Our target was a peptidase M15B domain-containing protein from Pseudomonadota, with this sequence: MNVYSSNEDTPNAPDMLSWRVHTQKNDPLPLPELKARLLALGIDADRYARTTGLSIELEPTTLADAGYDRYQRPLLLTVDAARAWHAMRQAAVRDGIVLDAISGYRSYAYQFGIFENKLAQGKTLQEILTVNAAPGFSEHHSGEALDIGMPGEPPVEENFEGSSAFAWLQGHAGRFGFHLSYPRNNPHGIVYEPWHWRWRAR

Our starting binder was this nanobody: QVQLVETGGGLVQPGGSLKLSCAASGSINSNFIMGWYRQAPGKQRELVATMDYYGREISEDSVKGRFTISRDNAKNTVYLQMNSLKPEDTAVYYCNAVFIDSGYENYWGQGTQVTVSS

Backbone model:
Amino acid sequence: MNVYSSNEDTPNAPDMLSWRVHTQKNDPLPLPELKARLLALGIDADRYARTTGLSIELEPTTLADAGYDRYQRPLLLTVDAARAWHAMRQAAVRDGIVLDAISGYRSYAYQFGIFENKLAQGKTLQEILTVNAAPGFSEHHSGEALDIGMPGEPPVEENFEGSSAFAWLQGHAGRFGFHLSYPRNNPHGIVYEPWHWRWRAR
Amino acid sequence: QVQLVETGGGLVQPGGSLKLSCAASGSINSNFIMGWYRQAPGKQRELVATMDYYGREISEDSVKGRFTISRDNAKNTVYLQMNSLKPEDTAVYYCNAVFIDSGYENYWGQGTQVTVSS
């Protein structure tokens, strides 16, 4: 019945990376087409980059299958980010902390779909941009970013900061290469996101 | 703002086949996770199969190998091909569409009856 827990006790239960024996080809949208689609949406890519300090995130040509997110969607990350995520999650479990992934890689096309849906709901472009980076500028496009939560807690809410999972991440995520991208008062015009962590090579 | 209309239910003999269709209209796009749930008399609604944006499928073990979910994003339509039907497949089948990454949105169709009986 509980879809989220069905995989945890198998005899070959996850070392998630030992289960991932292949990378998947990805077919990134060319940069000029990305910029043309942004302009059609009402976003000048160069002005947006200057005002937010954000940069276009290139989509990787290959992605590793890192298991499933909380909603049983395939979790895709770069190979190195997937290995780091697996190692961090295992370390958390040893400390009695269960981390779950809410969201990983998002294509440019997927991010445009987020904007289309929110515009159809009647939100303004300005409102959307305070909580979502413009398509092309989301760290999720890199395959190195994760929205992280704790099972049984609402996803992607500011009160995640009060959780034992967040406390653990603050003390430990850095040694696995994960860093909080949007702290309070960040210079990017994005709200505080205690759930959003990005892997970087050391 | 999303409407889901199921078709294709009916009465069928054990071992028979049916194909369900769910046409979605309104403020829907390919980012939605779409799929099928069912509810038999006196039981809770249970997952049958879903498909996400990337075309990846989840299905309940009891229907694997017999039921196939497919999706036509141009028509915003999801299908459930049901083969080798058994009496325990008798239920109301509901179309579902969920969008998580833009605030939680969850829509249900009215359901279509599938009855497997000799």

Residues are numbered sequentially along each chain, without an antibody numbering scheme. At the site, the target offered a helical face carrying Y110, I114, N117, K118 and Q121, along with a patch formed by Y71, R73 and R106. The binder's CDR1 and CDR3 loops lay against the helix, CDR2 touched Y110 and the residues around R73, and D101 in CDR3 formed salt bridges with those arginines. All the structures and binding outcomes here were computed by prediction, and none was measured.

We began with N31Y and R56M. The binder's N31, in CDR1, had hydrogen-bonded to the backbone of target Y110 and rested against Y110 and G113, while R56, in CDR2, leaned on target P74. According to the prediction, the pair made the binder worse at holding the target. It sat in a different pose, with Y31 against target Y110 and I114, and M56 against target Q72. Trading a small amide for a ring may have cost a useful hydrogen bond, but either change could have been responsible. We stayed with the starting design.

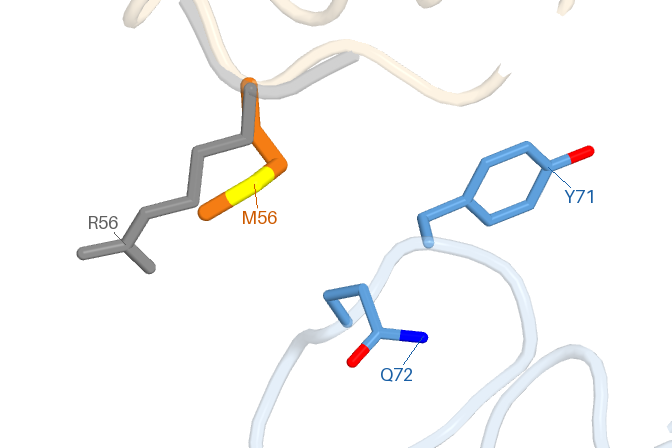
R56M near target Y71 and Q72, with the old binder laid onto the new pose, the old side chain gray, the new one orange and target residues blue. The close-ups each come from a single predicted structure, whose polar contacts are dashed; the text goes by what most predictions agree on, which may be fewer bonds.

The next variant combined I33K and I100T. The binder's I33, in CDR1, had touched target R73, and I100, in CDR3, target Y71. For this pair, predicted binding was about steady. K33 hydrogen-bonded to the backbone of target Y71, while T100 kept the Y71 contact and bonded to target R73. Elsewhere, the binder's F99 and E105 let go of target N117, so gains and losses may have cancelled. Neither change was kept.

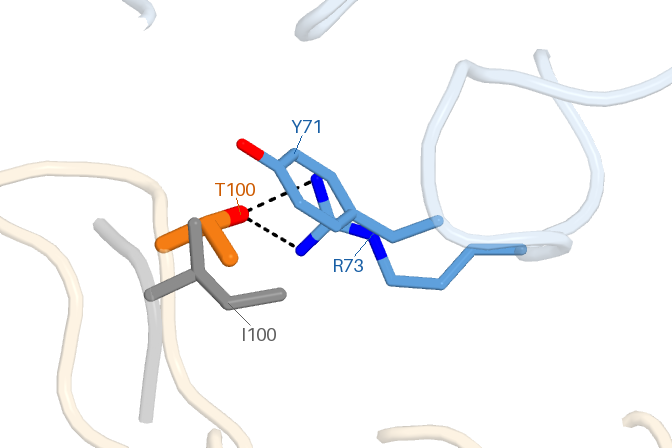
I100T beside target Y71 and R73.

Then came Y53I alone, replacing a CDR2 ring that had rested on target Y110. Our model estimated that this greatly diminished binding, and it could not place the binder reliably. A branched aliphatic side chain probably could not reproduce the broad contact between the aromatic rings. The tyrosine stayed.

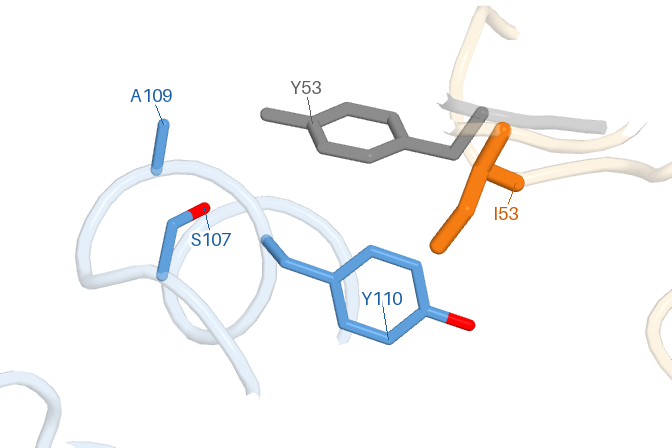
Y53I laid onto the earlier pose, with target S107, A109 and Y110.

I100L swapped the CDR3 isoleucine lying against target Y71 for its isomer. Introduced into this binder, it was a large setback for predicted binding, with no trustworthy pose, and it was dropped. Leucine is about as hydrophobic as isoleucine but branches farther from the backbone, which suggested that shape mattered here.

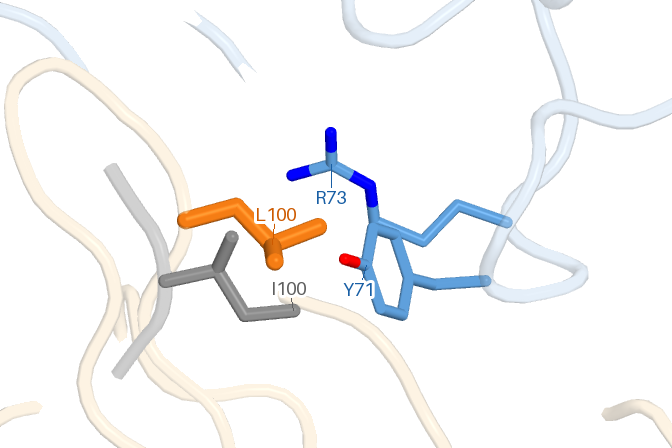
I100L beside target Y71 and R73.

We turned to CDR1 with S27Y and F32Y. The binder's S27 had only grazed target N117 and A120, and F32 had grazed N117. The prediction placed this variant above the starting design. Y27 settled against target A120, and Y32 both touched and hydrogen-bonded to target N117. The hydroxyl added at position 32 plausibly suited that amide, although the changes were not tested apart. This became the best design so far, and both were carried forward.

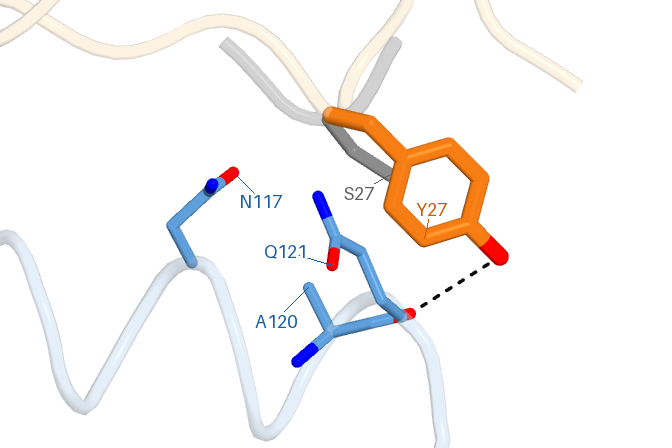
S27Y with target N117, A120 and Q121.

On that background came Y53F and E105T. The binder's Y53 still lay on target Y110, and E105, in CDR3, hydrogen-bonded to target Q121. After these changes, the binder showed a large loss in predicted affinity relative to the best design so far, and both were discarded. With no dependable pose, we could not tell whether the missing hydroxyl at 53 or the shorter reach at 105 mattered more.

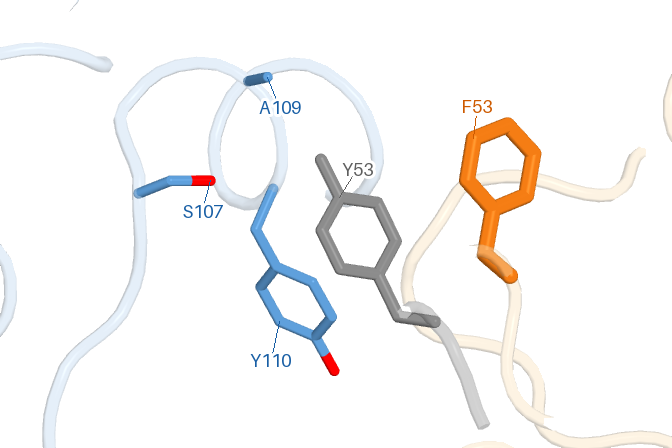
Y53F laid onto the earlier pose, with target S107, A109 and Y110.

Another variant took the neighbouring CDR2 tyrosines together, as Y53I and Y54V. Y53 had its contact with target Y110, whereas Y54 by now only brushed target Y105. The prediction had this binder far worse at holding the target, with no clear placement, so it was set aside. Y53I had already done similar damage alone, so we learned little about the valine.

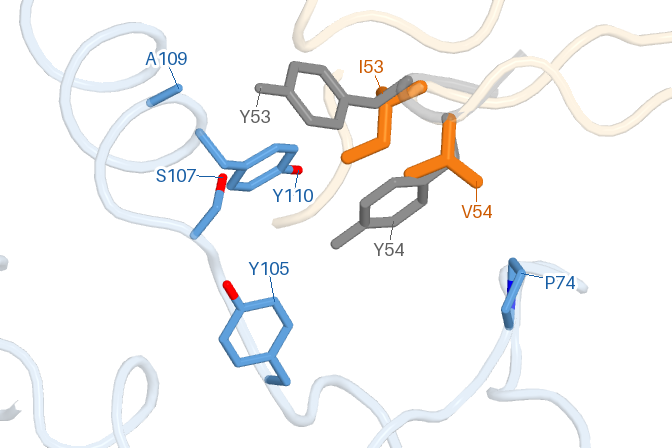
Y53I and Y54V laid onto the earlier pose, with target P74, Y105, S107, A109 and Y110.

Next were D52E in CDR2 and F99L in CDR3. The binder's D52 had skimmed target R73 and P74, and F99 had pressed on target I114. For this pair, computed binding was much lower, and neither change was kept. No convincing pose emerged. A longer acid might have crowded the site, or leucine might have fitted the helix poorly, but there were no contacts to settle it.

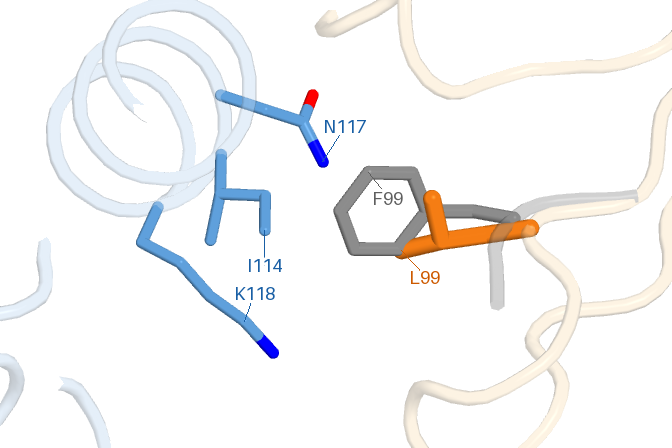
F99L laid onto the earlier pose, with target I114, N117 and K118.

Y27L and Y53G replaced the binder's rings that had rested on target A120 and Y110, respectively. Our model estimated that this diminished binding, and the variant was dropped. Neither new residue held a steady contact. The pose shifted, bringing binder Y37 onto target P154, while binder N29 and N31 lost their hydrogen bonds to the target's backbone. One or both rings had probably helped to seat the loops against the helix.

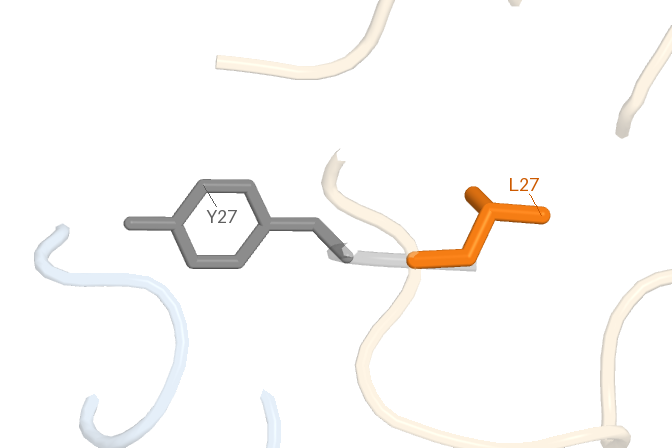
Y27L with the old binder laid onto the new pose and no target residue close enough to draw.

G103P changed a CDR3 glycine that had only glanced off target K118. In this binder, it was a major setback for modelled binding. The proline reached target W195, but the pose moved, and binder N29 and N31 lost their bonds to the helix backbone. Glycine allows backbone angles that proline forbids, so the loop may have needed that freedom. The glycine stayed.

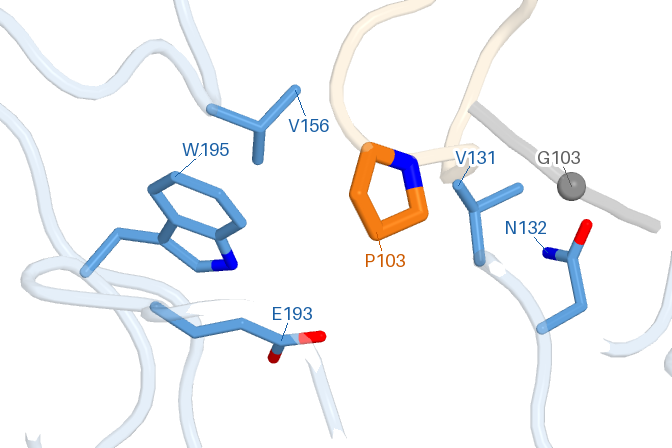
G103P with the old binder laid onto the new pose, among target V131, N132, V156, E193 and W195.

Y53L and G103D then altered both the binder's ring on target Y110 and its glycine near target K118. The calculation put this variant far below the best design so far, and it was discarded. In a shifted pose, L53 had no lasting contact, and D103 lay against target W195, close to target D147 and E193. Repulsion among those acids probably added to the cost of losing the ring.

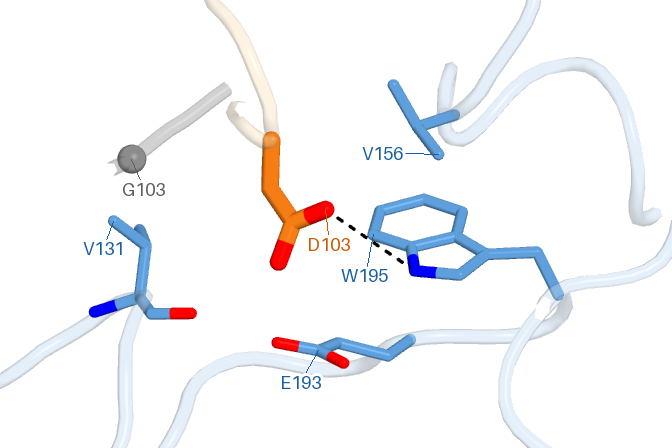
G103D with the old binder laid onto the new pose, among target V131, V156, E193 and W195.

R56W and I100W brought in tryptophans where the binder's R56 had touched target P74 and its I100 had touched target Y71 and R73. Afterwards, the binder showed a steep loss in expected affinity, and neither was retained. There was no reliable pose to inspect. Too much bulk at 100 would have fitted that position's apparent sensitivity to shape, though W56 could also have contributed.

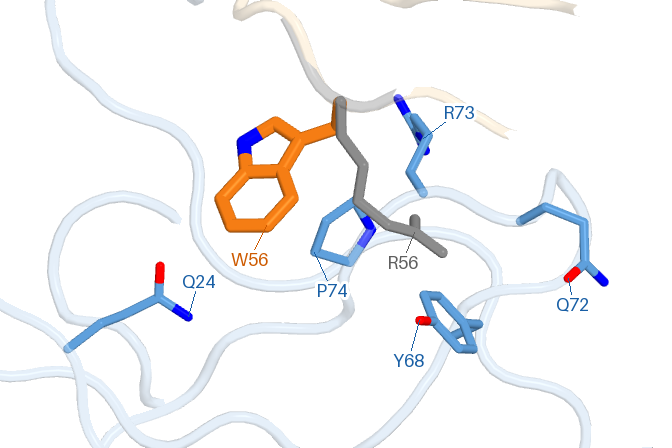
R56W laid onto the earlier pose, with target Q24, Y68, Q72, R73 and P74.

Y27S and I100V restored the original serine where the binder's tyrosine had met target A120, and trimmed the side chain lying on target Y71 and R73. According to the prediction, the binder was about as good at holding the target as before. S27 hydrogen-bonded to target N117 and touched A120 and Q121, while V100 sat against target Y71 and I102. A ring at 27 therefore seemed dispensable, at least alongside valine, which branches as isoleucine does. The best design so far kept Y27 and I100.

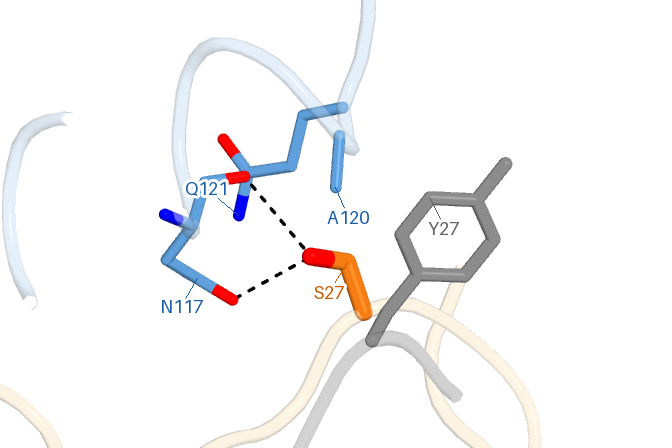
Y27S with target N117, A120 and Q121.

We moved on to Y54N and S102N. The binder's Y54 had lightly touched target Y105, while S102, in CDR3, hydrogen-bonded to target N132 and, through its backbone, to K118. For this variant, predicted binding was far lower, and it was dropped. N54 made no stable contact, N102 merely grazed target K118, and the binder's neighbouring D101 lost its bond to target S103. Perhaps the larger residue at 102 unsettled the loop, although its effect was not isolated.

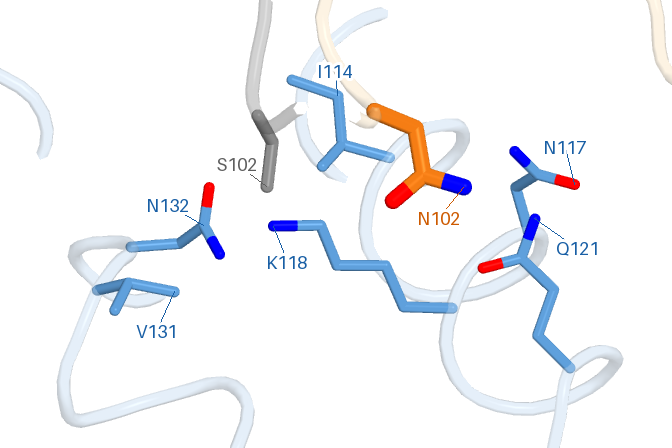
S102N among target I114, N117, K118, Q121, V131 and N132.

I100P and E105D both fell in CDR3, where I100 had rested on target Y71 and R73, and E105 had bonded to target Q121. Our model estimated that the pair boosted binding. P100 kept the contact with target Y71, and D105 lay against target K118. The pose shifted, so that CDR1 gave up bonds to the helix backbone, while binder N29 and Y32 gained bonds to target N117 and Q121, respectively. Proline may have stiffened the loop in a useful shape, and aspartate may have suited the nearby lysine, but neither could be credited alone. Both entered the new best design so far.

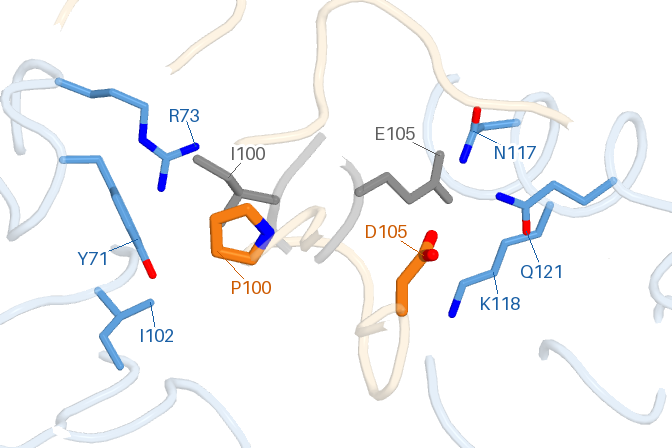
I100P and E105D with target Y71, R73, I102, N117, K118 and Q121.

From there, N31F replaced a CDR1 residue that no longer had a steady contact with the target. Introduced into this binder, it was a severe setback for predicted binding and was not kept. F31 hardly reached target Y71 and R73, the pose moved, and binder N29 and Y32 lost their hydrogen bonds to the helix. The likely lesson was that even a residue with no partner could lack room for a ring.

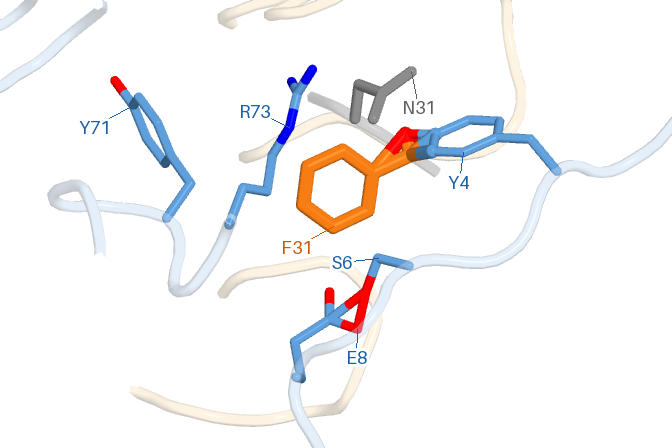
N31F with the old binder laid onto the new pose, near target Y4, S6, E8, Y71 and R73.

D101N came together with Y107G, both in CDR3. The binder's D101 had formed a salt bridge with target R73 and hydrogen bonds with target S103, R106 and Y110, whereas Y107 had just skimmed target Q121 and K123. After these changes, computed affinity fell far below that of the best design so far, and both were rejected. The binder could not be placed with confidence. Removing the negative charge beside the target's arginines was the likeliest cause, though the glycine could also have loosened the loop.

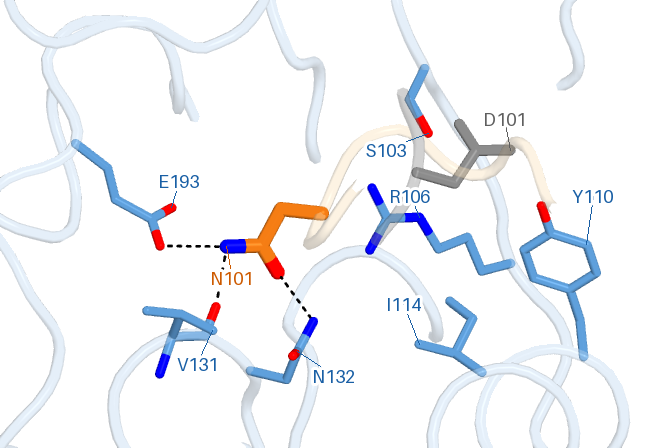
D101N among target S103, R106, Y110, I114, V131, N132 and E193.

F99N put a small amide in place of the CDR3 ring that now lay against target Y110, I114 and N117. The prediction placed it above the best design so far, and it was kept. N99 only brushed target Y110, I114 and V156, so its own contacts did not explain the gain. Elsewhere, binder N31 returned to target Y110, while binder V2 and the backbone of Y27 engaged target Q121. In this pose, a smaller polar residue may have let CDR1 settle against the helix.

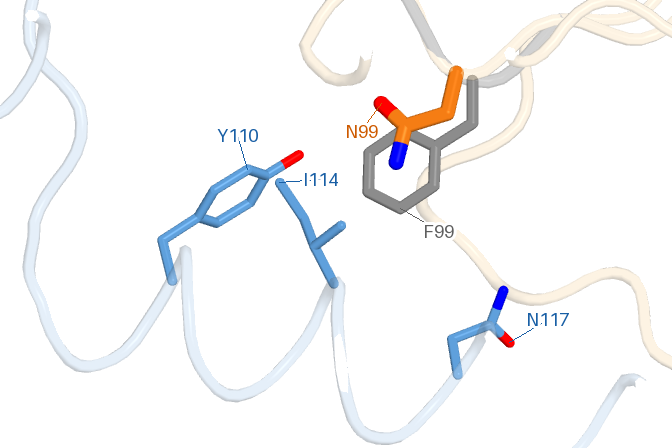
F99N with target Y110, I114 and N117.

That variant was the best overall, carrying S27Y, F32Y, F99N, I100P and E105D. It was predicted to bind far better than the start, with a confidently modelled interface, and its sequence was: QVQLVETGGGLVQPGGSLKLSCAASGYINSNYIMGWYRQAPGKQRELVATMDYYGREISEDSVKGRFTISRDNAKNTVYLQMNSLKPEDTAVYYCNAVNPDSGYDNYWGQGTQVTVSS

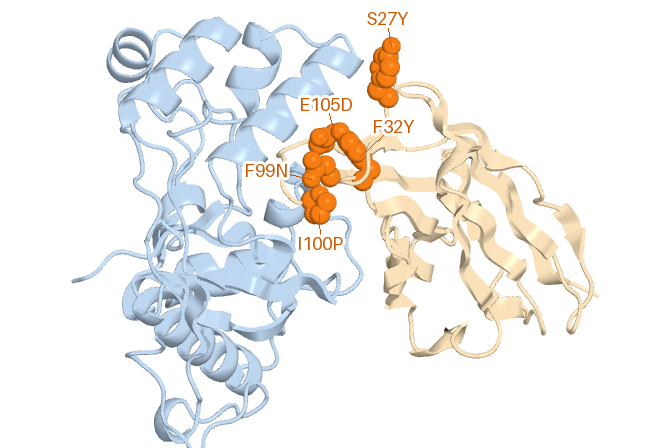
The whole final complex, with the target pale blue, the binder pale orange and the side chains that differ from the start as orange spheres.

So what did this target want from a binder? The predictions favored an interface centred on CDR3, with an acid at 101 facing target R73 and R106, a small hydrogen-bonding serine at 102, and glycine at 103. In the final model, binder Y104 lay among target V131, Y192 and W195, and binder D105 formed a salt bridge with target K118. Framework residues Y37, L47 and W108 met the target's loop from G152 to E157, although neither they nor Y104 were varied.

At binder position 100, the predictions accepted compact side chains against target Y71, either cyclic or branched next to the backbone, and in the later pose they preferred asparagine to phenylalanine at 99. The favored designs offered hydrogen-bonding groups at binder positions 29 and 32 to the target's helix, while 27 could be tyrosine or serine. They also kept Y53: every variant that replaced it fared worse, although it was not among the final contacts.

As for what to avoid in the binder, the predictions argued most directly against phenylalanine at 31, isoleucine at 53, leucine at 100 and proline at 103, each tested alone. Less certainly, because these came paired with other changes, they argued against tryptophan at 100, losing the charge at 101, enlarging 102, and placing an acid at 103 near the target's D147 and E193.